# Mutating a minibinder against a YrrS family protein

The target is a YrrS family protein from Bacillaceae.

Target sequence: MTKNWSVVPTQQENHTIITFEKGTLDWEEMTTAVAKGTGLANSDMILWWAEGQGTDRAIATVTNKAQTENYRVYVSWVDGAGYKPVKVEVLYENDQKNR

Starting binder: QYENYYPGPKSAMIELTDKDGKTYRVDFKAYYPKDDPSGVVFEAEDGTILRFSQVYEYAKNKIKDENGAEFDDNFNPKFGMAFPPQ

Predicted starting complex, target first:
């Protein structure tokens, strides 16, 4: 599924690489965009896997807390604006659970 | 197994592409402290313990040393990691 999601407005001035450190501004903005793609509240989302594809793109595999919904979310950094979801797949199962 | 960490390490990896388009993968074990998620550490195969900020240069140097690889200015790593359930 693809939609025209809005960006998560960034507080970052420059972006050179996706930071994989929880608690950083980049991480919080990226994971907020992931949640936006799924429609889950941030508090109802479990992140199982995240990978960067270059400096500006990421793929995340997430579930709700009940683990009854599984998603793969593609997000992109938009220069001057922030992260946005660009594609969301609904998965039959969490293929990252044992990783 | 680390005390006061989530049980078992999680998988992590970085994939780098050299100037000729050849890809190289370096695998890590990621350990998450229960009380400080920003304190995740990455253990390389040789036992070196790294913070996320050190992973790229570690992997690049390892690949250069072991394979003679050359990297251009085209910075395009693929880093991925698994997370403990909360």

Every structure and outcome here comes from computational prediction, and none is measured in an experiment.

## 1. M13F and F75Y

What happens when the starting binder takes M13F in its first strand and F75Y in a loop?

Result: Predicted affinity rises, and this candidate becomes the parent, the best design so far and the base for further mutations. F13 lies against target W49, as methionine did. Y75 keeps the contact with target I17 and also reaches G54 and T55, while binder N76 gains hydrogen bonds to target Q53. A flat ring plausibly suits the tryptophan and a hydroxyl the polar loop, but neither mutation can be credited alone.

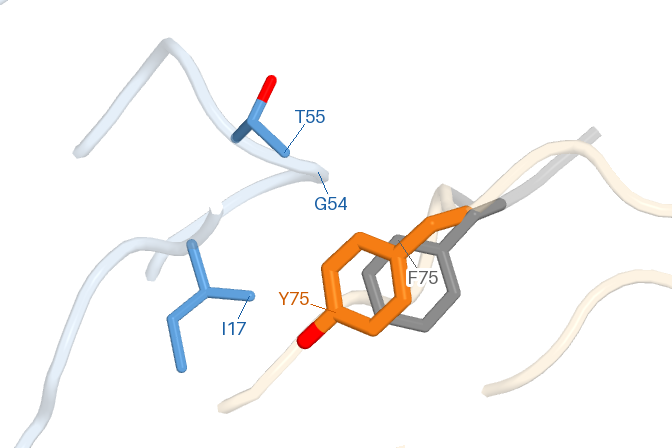
F75Y beside target I17, G54 and T55, with the old side chain gray, the new one orange and target residues blue. In every panel, a dashed line is a polar contact in that particular model; some don't hold up in repeat predictions, and the text doesn't count them.

## 2. K10R and M81F

How does the binder respond to K10R in the first strand and M81F in the fifth?

Result: The predicted effect is strongly negative. R10 only grazes target K97 and R99. F81 keeps methionine's contact with target F20 and its backbone hydrogen bond to A50, but the neighbors shift. Binder F79 loses target F20, and binder K78 leaves target Q53 for a salt bridge with E51. The rigid ring may crowd this strand, although K10R could also contribute.

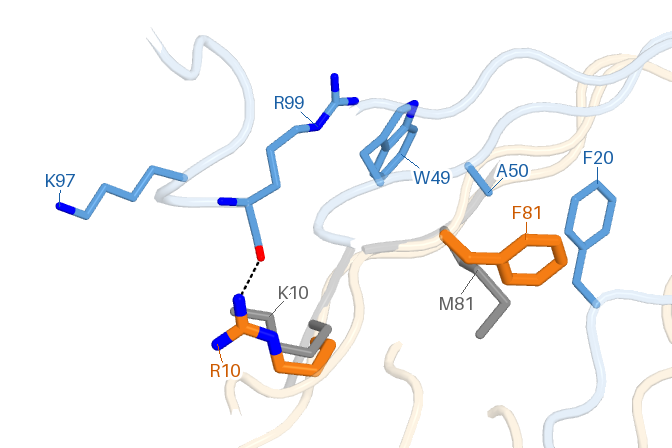
M81F and K10R with target F20, W49, A50, K97 and R99.

## 3. F52L and K78Q

What follows from F52L in the first helix, paired with K78Q in the fifth strand?

Result: Predicted affinity falls sharply. Binder F52 rested on target F20 and E21, whereas the smaller leucine just brushes T19. Q78 hydrogen-bonds to target E51 in place of lysine's packing on Q53, and binder N76 loses its hydrogen bonds to Q53 too. Weaker contact with either target loop could explain the fall.

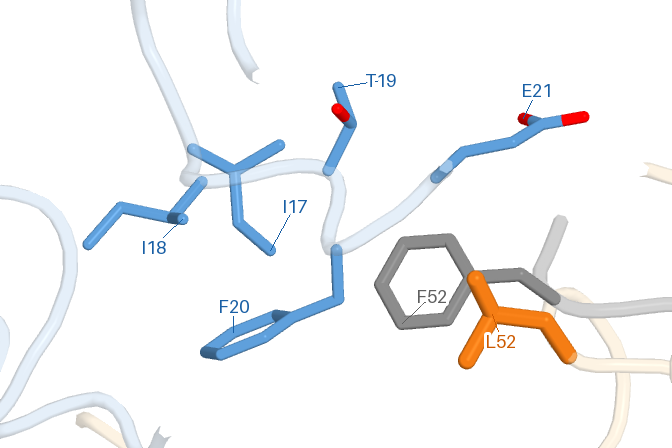
F52L beside the target stretch from I17 to E21.

## 4. E3P

Does E3P, in a loop near the binder's N-terminus, make a difference?

Result: It is predicted to be damaging. Neither glutamate nor proline makes steady contact with the target. Elsewhere, binder K78 again trades target Q53 for a salt bridge with E51, so that extra charge pair is no guarantee of improvement. The contacts offer no direct explanation for the loss.

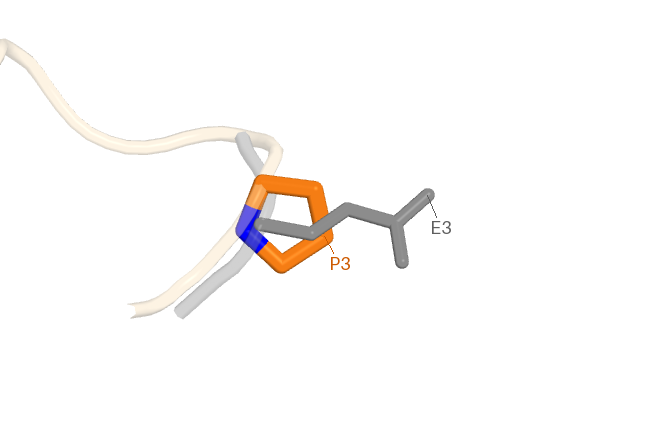
E3P, with no target residue near enough to be drawn.

## 5. N4D, F52N, D65E and M81I

What comes of combining N4D in a loop, F52N and D65E in the first helix, and M81I in the fifth strand?

Result: The predicted effect is positive, and all four mutations pass into the new parent. Binder positions 4 and 65 have no steady target contact before or after. I81 preserves methionine's contacts with target F20 and A50.

N52 gives up the ring's packing on target F20, but stays against E21 and hydrogen-bonds to the backbone of T19. Binder Y56 now lies on target I17 and bonds to the backbone of I18, while binder F13 reaches target E51. Exposed loop backbone offers partners for an amide that leucine cannot use, which may favor N52, though its contribution is not isolated.

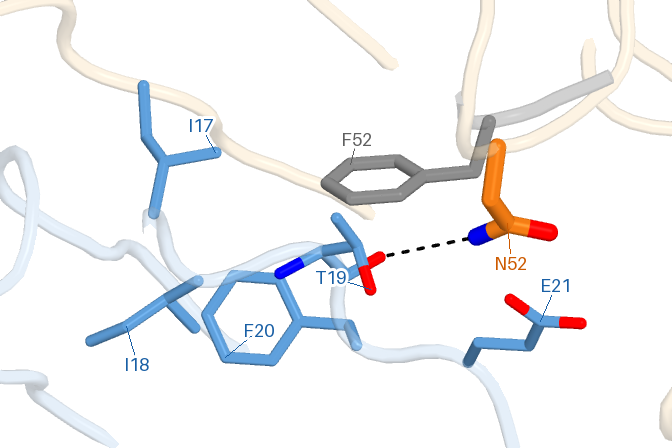
F52N alongside target I17, I18, T19, F20 and E21.

## 6. I81M

What if binder position 81 alone returns to methionine, through I81M?

Result: The mutation is predicted to be tolerated, with little change, and the parent keeps isoleucine. Both residues touch target F20 and pair with the backbone of A50. Binder P37 loses target K22 and binder N76 loses a hydrogen bond to target Q53, at no evident cost. This suggests that the previous gain came mainly from the other three mutations.

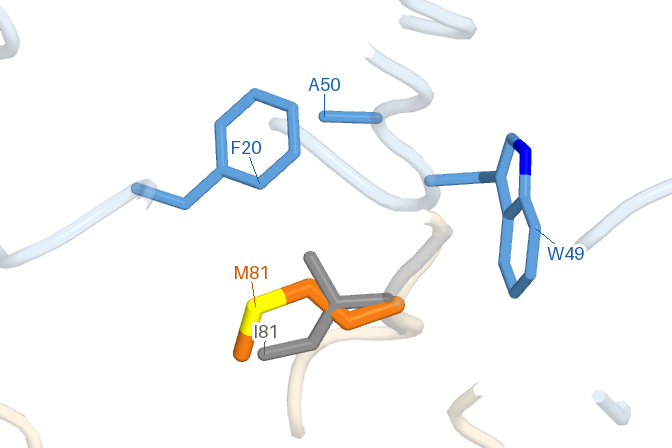
I81M next to target F20, W49 and A50.

## 7. R25L

How does R25L, in the binder's second strand, fare?

Result: Predicted affinity drops steeply. Binder R25 sits near target R99, and leucine removes this pairing of like charges without making a steady contact itself. However, binder Y56 loses target I17 and I18, and binder F13 loses target E51. A new contact between binder P85 and target W48 does not compensate. The arginine may help organize the binder in a way that outweighs any repulsion.

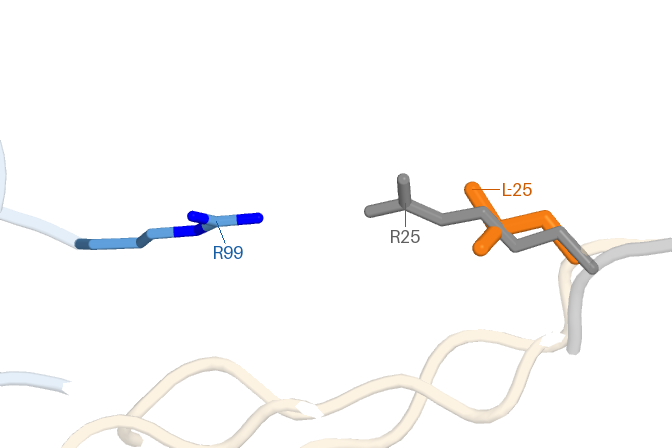
R25L and target R99.

## 8. I81Y

What does a tyrosine in the fifth strand, I81Y, do on its own?

Result: The predicted effect is severely negative, and no reliable bound structure emerges. In the parent, I81 fits against target F20 while its backbone bonds to A50. Methionine also serves here, but both candidates with an aromatic ring do badly, so the space beside F20 probably cannot accommodate one.

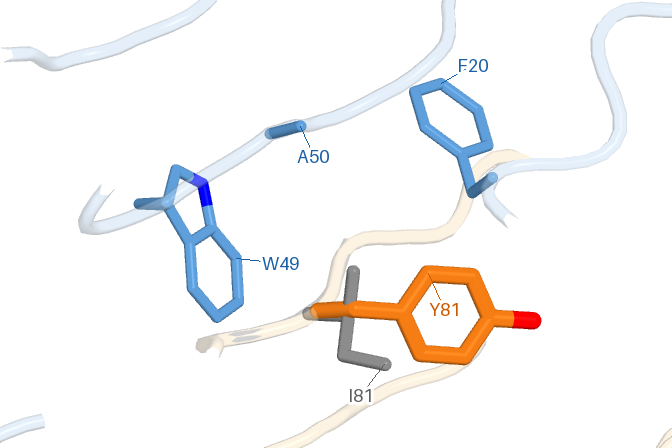
I81Y with target F20, W49 and A50.

## 9. R25Q, Y56R, I81Y and A82E

How does I81Y behave alongside R25Q in the second strand, Y56R in the first helix and A82E in the fifth strand?

Result: This set is predicted to be very damaging, and the binder's placement is uncertain. In the parent, Y56 covers target I17 and the small A82 tucks against target W49 and R99. Charged replacements may suit those nonpolar contacts poorly, even if glutamate could pair with R99. Since I81Y is harmful enough alone, little can be concluded about the others.

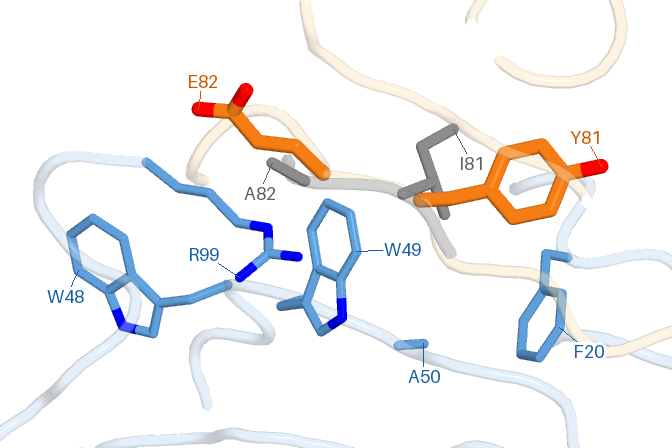
I81Y and A82E with target F20, W48, W49, A50 and R99.

## 10. F13W, S38R, Y56V and G80L

What about F13W and G80L in the binder's strands, with S38R in a loop and Y56V in the first helix?

Result: Predicted affinity falls a long way, with no trustworthy model of the complex. Valine lacks the hydroxyl that lets Y56 bond to the backbone of target I18, and arginine puts a positive charge where S38 meets target K22. Tryptophan and leucine add bulk where F13 and G80 lie near target W49 and E51. Any of these could be responsible.

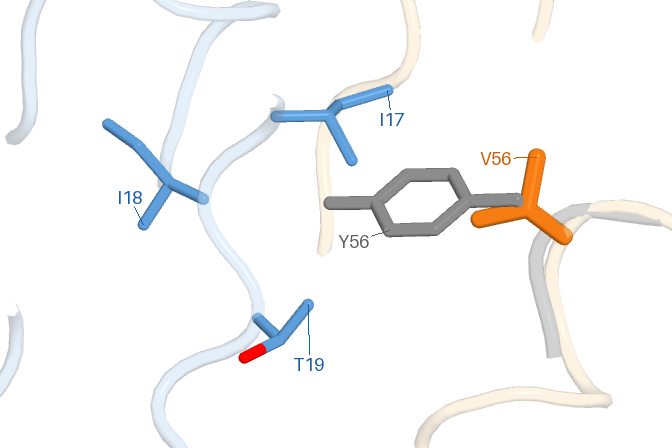
Y56V overlaid on the parent's pose, near target I17, I18 and T19.

## 11. K10Q, F13M, P37D and F79R

Where do K10Q and F13M in the first strand, P37D in a loop and F79R in the fifth strand lead?

Result: The predicted effect is heavily negative, and the binder finds no convincing position. In the parent, K10 skims target K97 and R99, and P37 touches target K22. F13M restores the starting residue beside target W49. F79R is a plausible culprit, because it puts a charge where a ring packs against target T19 and F20, but it is not tested alone.

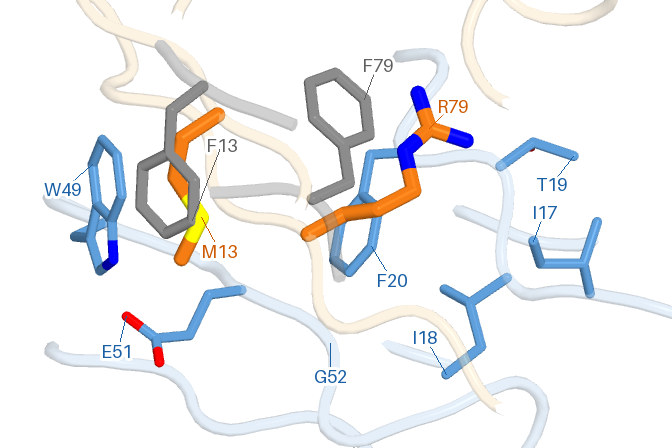
F79R and F13M with target residues including T19, F20, W49, E51 and G52.

## 12. R25E, Y32E, F79Y and F83N

What happens with R25E in the second strand, Y32E in a loop, and F79Y and F83N in the fifth strand?

Result: Predicted affinity plunges, and the complex cannot be modelled with confidence. The parent's F83 nestles among target K22, W27, L47, W48, W49 and A50, a largely hydrophobic site that a small, polar asparagine would probably fill poorly. F79Y adds a hydroxyl near target F20, while Y32 has no steady contact to lose. Any attraction between binder E25 and target R99 fails to rescue the set.

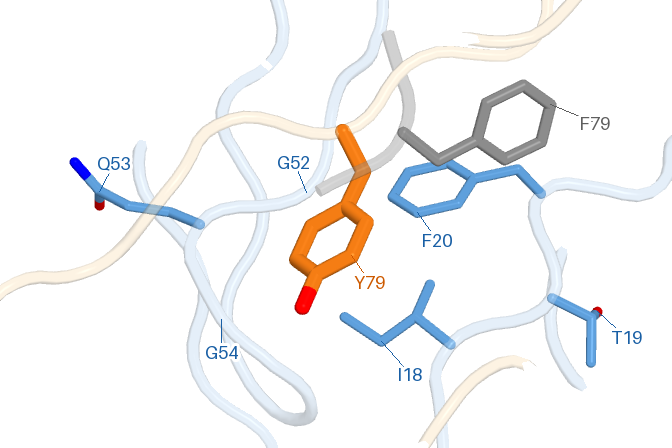
F79Y with target residues including T19, F20 and G52.

## 13. F83Y and P84F

How do the adjacent mutations F83Y and P84F, at the end of the fifth strand, turn out?

Result: The pair is predicted to be highly damaging, leaving no dependable binding pose. Tyrosine keeps the ring but may push a hydroxyl into the nonpolar site by target W27 and L47. P84F puts a bulky residue where proline only grazes target K22. Their effects cannot be separated here.

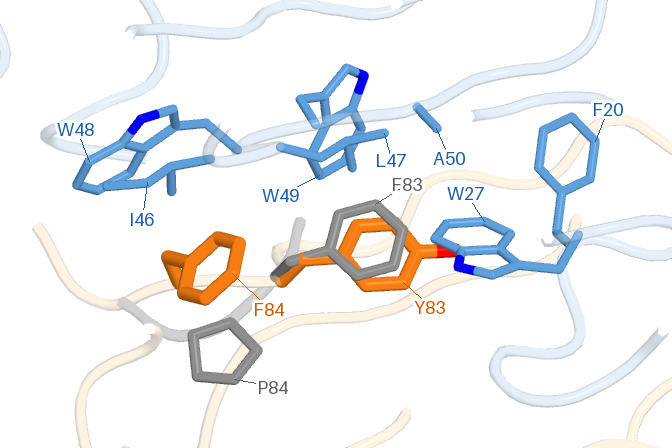
F83Y and P84F near target F20, W27 and I46 through A50.

## 14. P84T

What is the effect of P84T alone, in the loop after the fifth strand?

Result: It is predicted to be strongly negative, and the binder's position becomes unclear. Proline's faint contact with target K22 hardly explains this. More likely, its ring constrains the backbone and helps seat binder F83. If so, losing the proline could also account for the previous result.

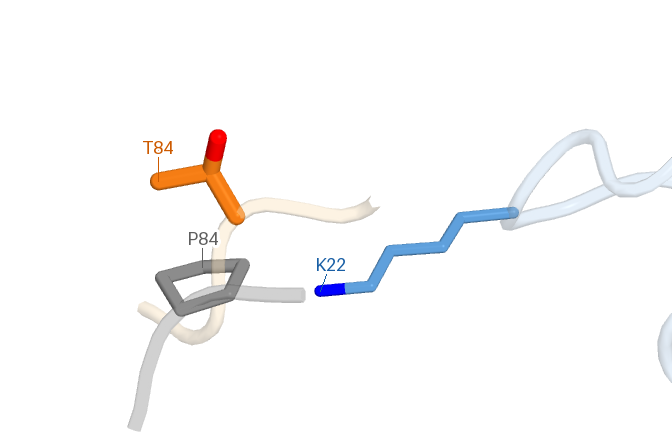
P84T beside target K22.

## 15. Y32D, N76H, I81L and F83W

What do Y32D and N76H in loops do together with I81L and F83W in the fifth strand?

Result: Predicted affinity falls greatly, and no credible arrangement of the two chains appears. Histidine may disturb the hydrogen bonds that binder N76 makes with target Q53 and G54. Leucine branches differently from isoleucine beside target F20, and tryptophan may overfill the site by target W27. Y32 has no steady target contact, and no single cause can be assigned.

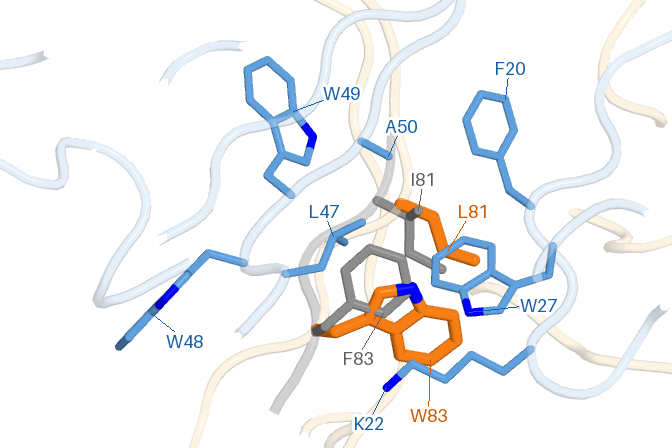
F83W and I81L with target residues including F20, K22, W27, L47 and W49.

## 16. Y56W, G80N, F83M and P84E

How does the binder take Y56W in the first helix, G80N and F83M in the fifth strand, and P84E just beyond?

Result: The predicted effect is markedly negative. The binder docks differently, with W56 on target L91 and Y92 instead of I17, and N80 skimming target K87 through E89. M83 leaves the W27 site for target W5 and V86, and E84 has no steady partner. These contacts belong to another pose and suggest that the original fit has been lost.

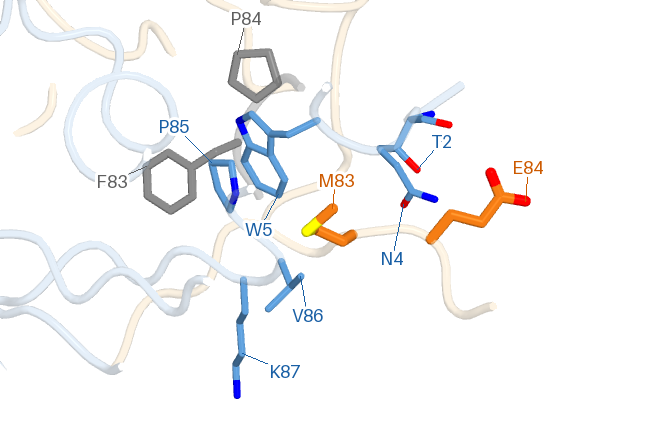
F83M and P84E near target W5, P85, V86 and K87, with the parent overlaid on the candidate's pose.

## 17. I49V

Does shortening a side chain in the binder's fourth strand, through I49V, change anything?

Result: The mutation is predicted to be advantageous, and this candidate becomes the parent. Neither isoleucine nor valine makes steady contact with the target, so the contacts do not explain the gain. Removing one carbon may adjust packing within the binder.

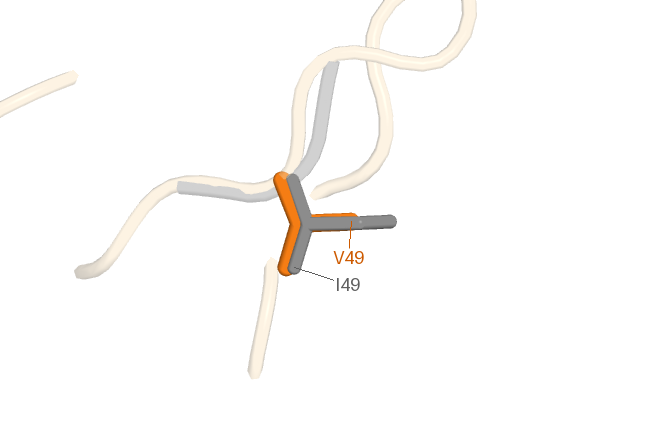
I49V, with no target residue close enough to show.

## What this target wants from a binder

Candidate 17 is the best overall, carrying N4D, M13F, I49V, F52N, D65E, F75Y and M81I. Its interface is modelled with confidence, and its predicted affinity is far above that of the starting binder.

Final binder: QYEDYYPGPKSAFIELTDKDGKTYRVDFKAYYPKDDPSGVVFEAEDGTVLRNSQVYEYAKNKIKEENGAEFDDNYNPKFGIAFPPQ

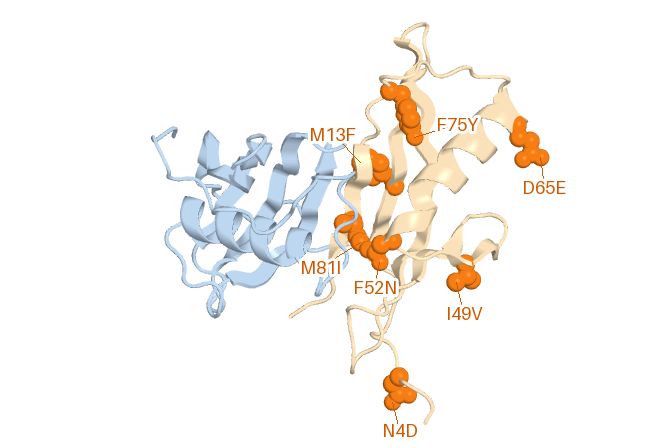
The final complex, with the target pale blue, the binder pale orange and side chains that differ from the start shown as orange spheres.

The predictions favor a binder strand that pairs with the target's strand, through backbone hydrogen bonds from binder F79, I81 and F83 to target G52, A50 and W48. They favor phenylalanine at 83 for the hydrophobic site around target W27 and L47, and at 79 against target T19 and F20, although both are replaced only alongside other mutations. Position 81 suits isoleucine or methionine, and the best design keeps the small G80 and A82.

Around this strand, the favored design uses polar groups to meet the backbone of target loops. Binder N52 bonds to target T19 and F20, binder Y56 to target I18, and binder N76 to target G54, as well as Q53 and D56. Binder F13 lays a ring against target W49, and binder S11 bonds to target R99.

The predictions argue against an aromatic ring at binder position 81, proline at 3, and giving up R25 or P84. Those last two residues seem to matter more than their contacts suggest, so a nearby like charge or a faint contact is not reason enough to replace a side chain.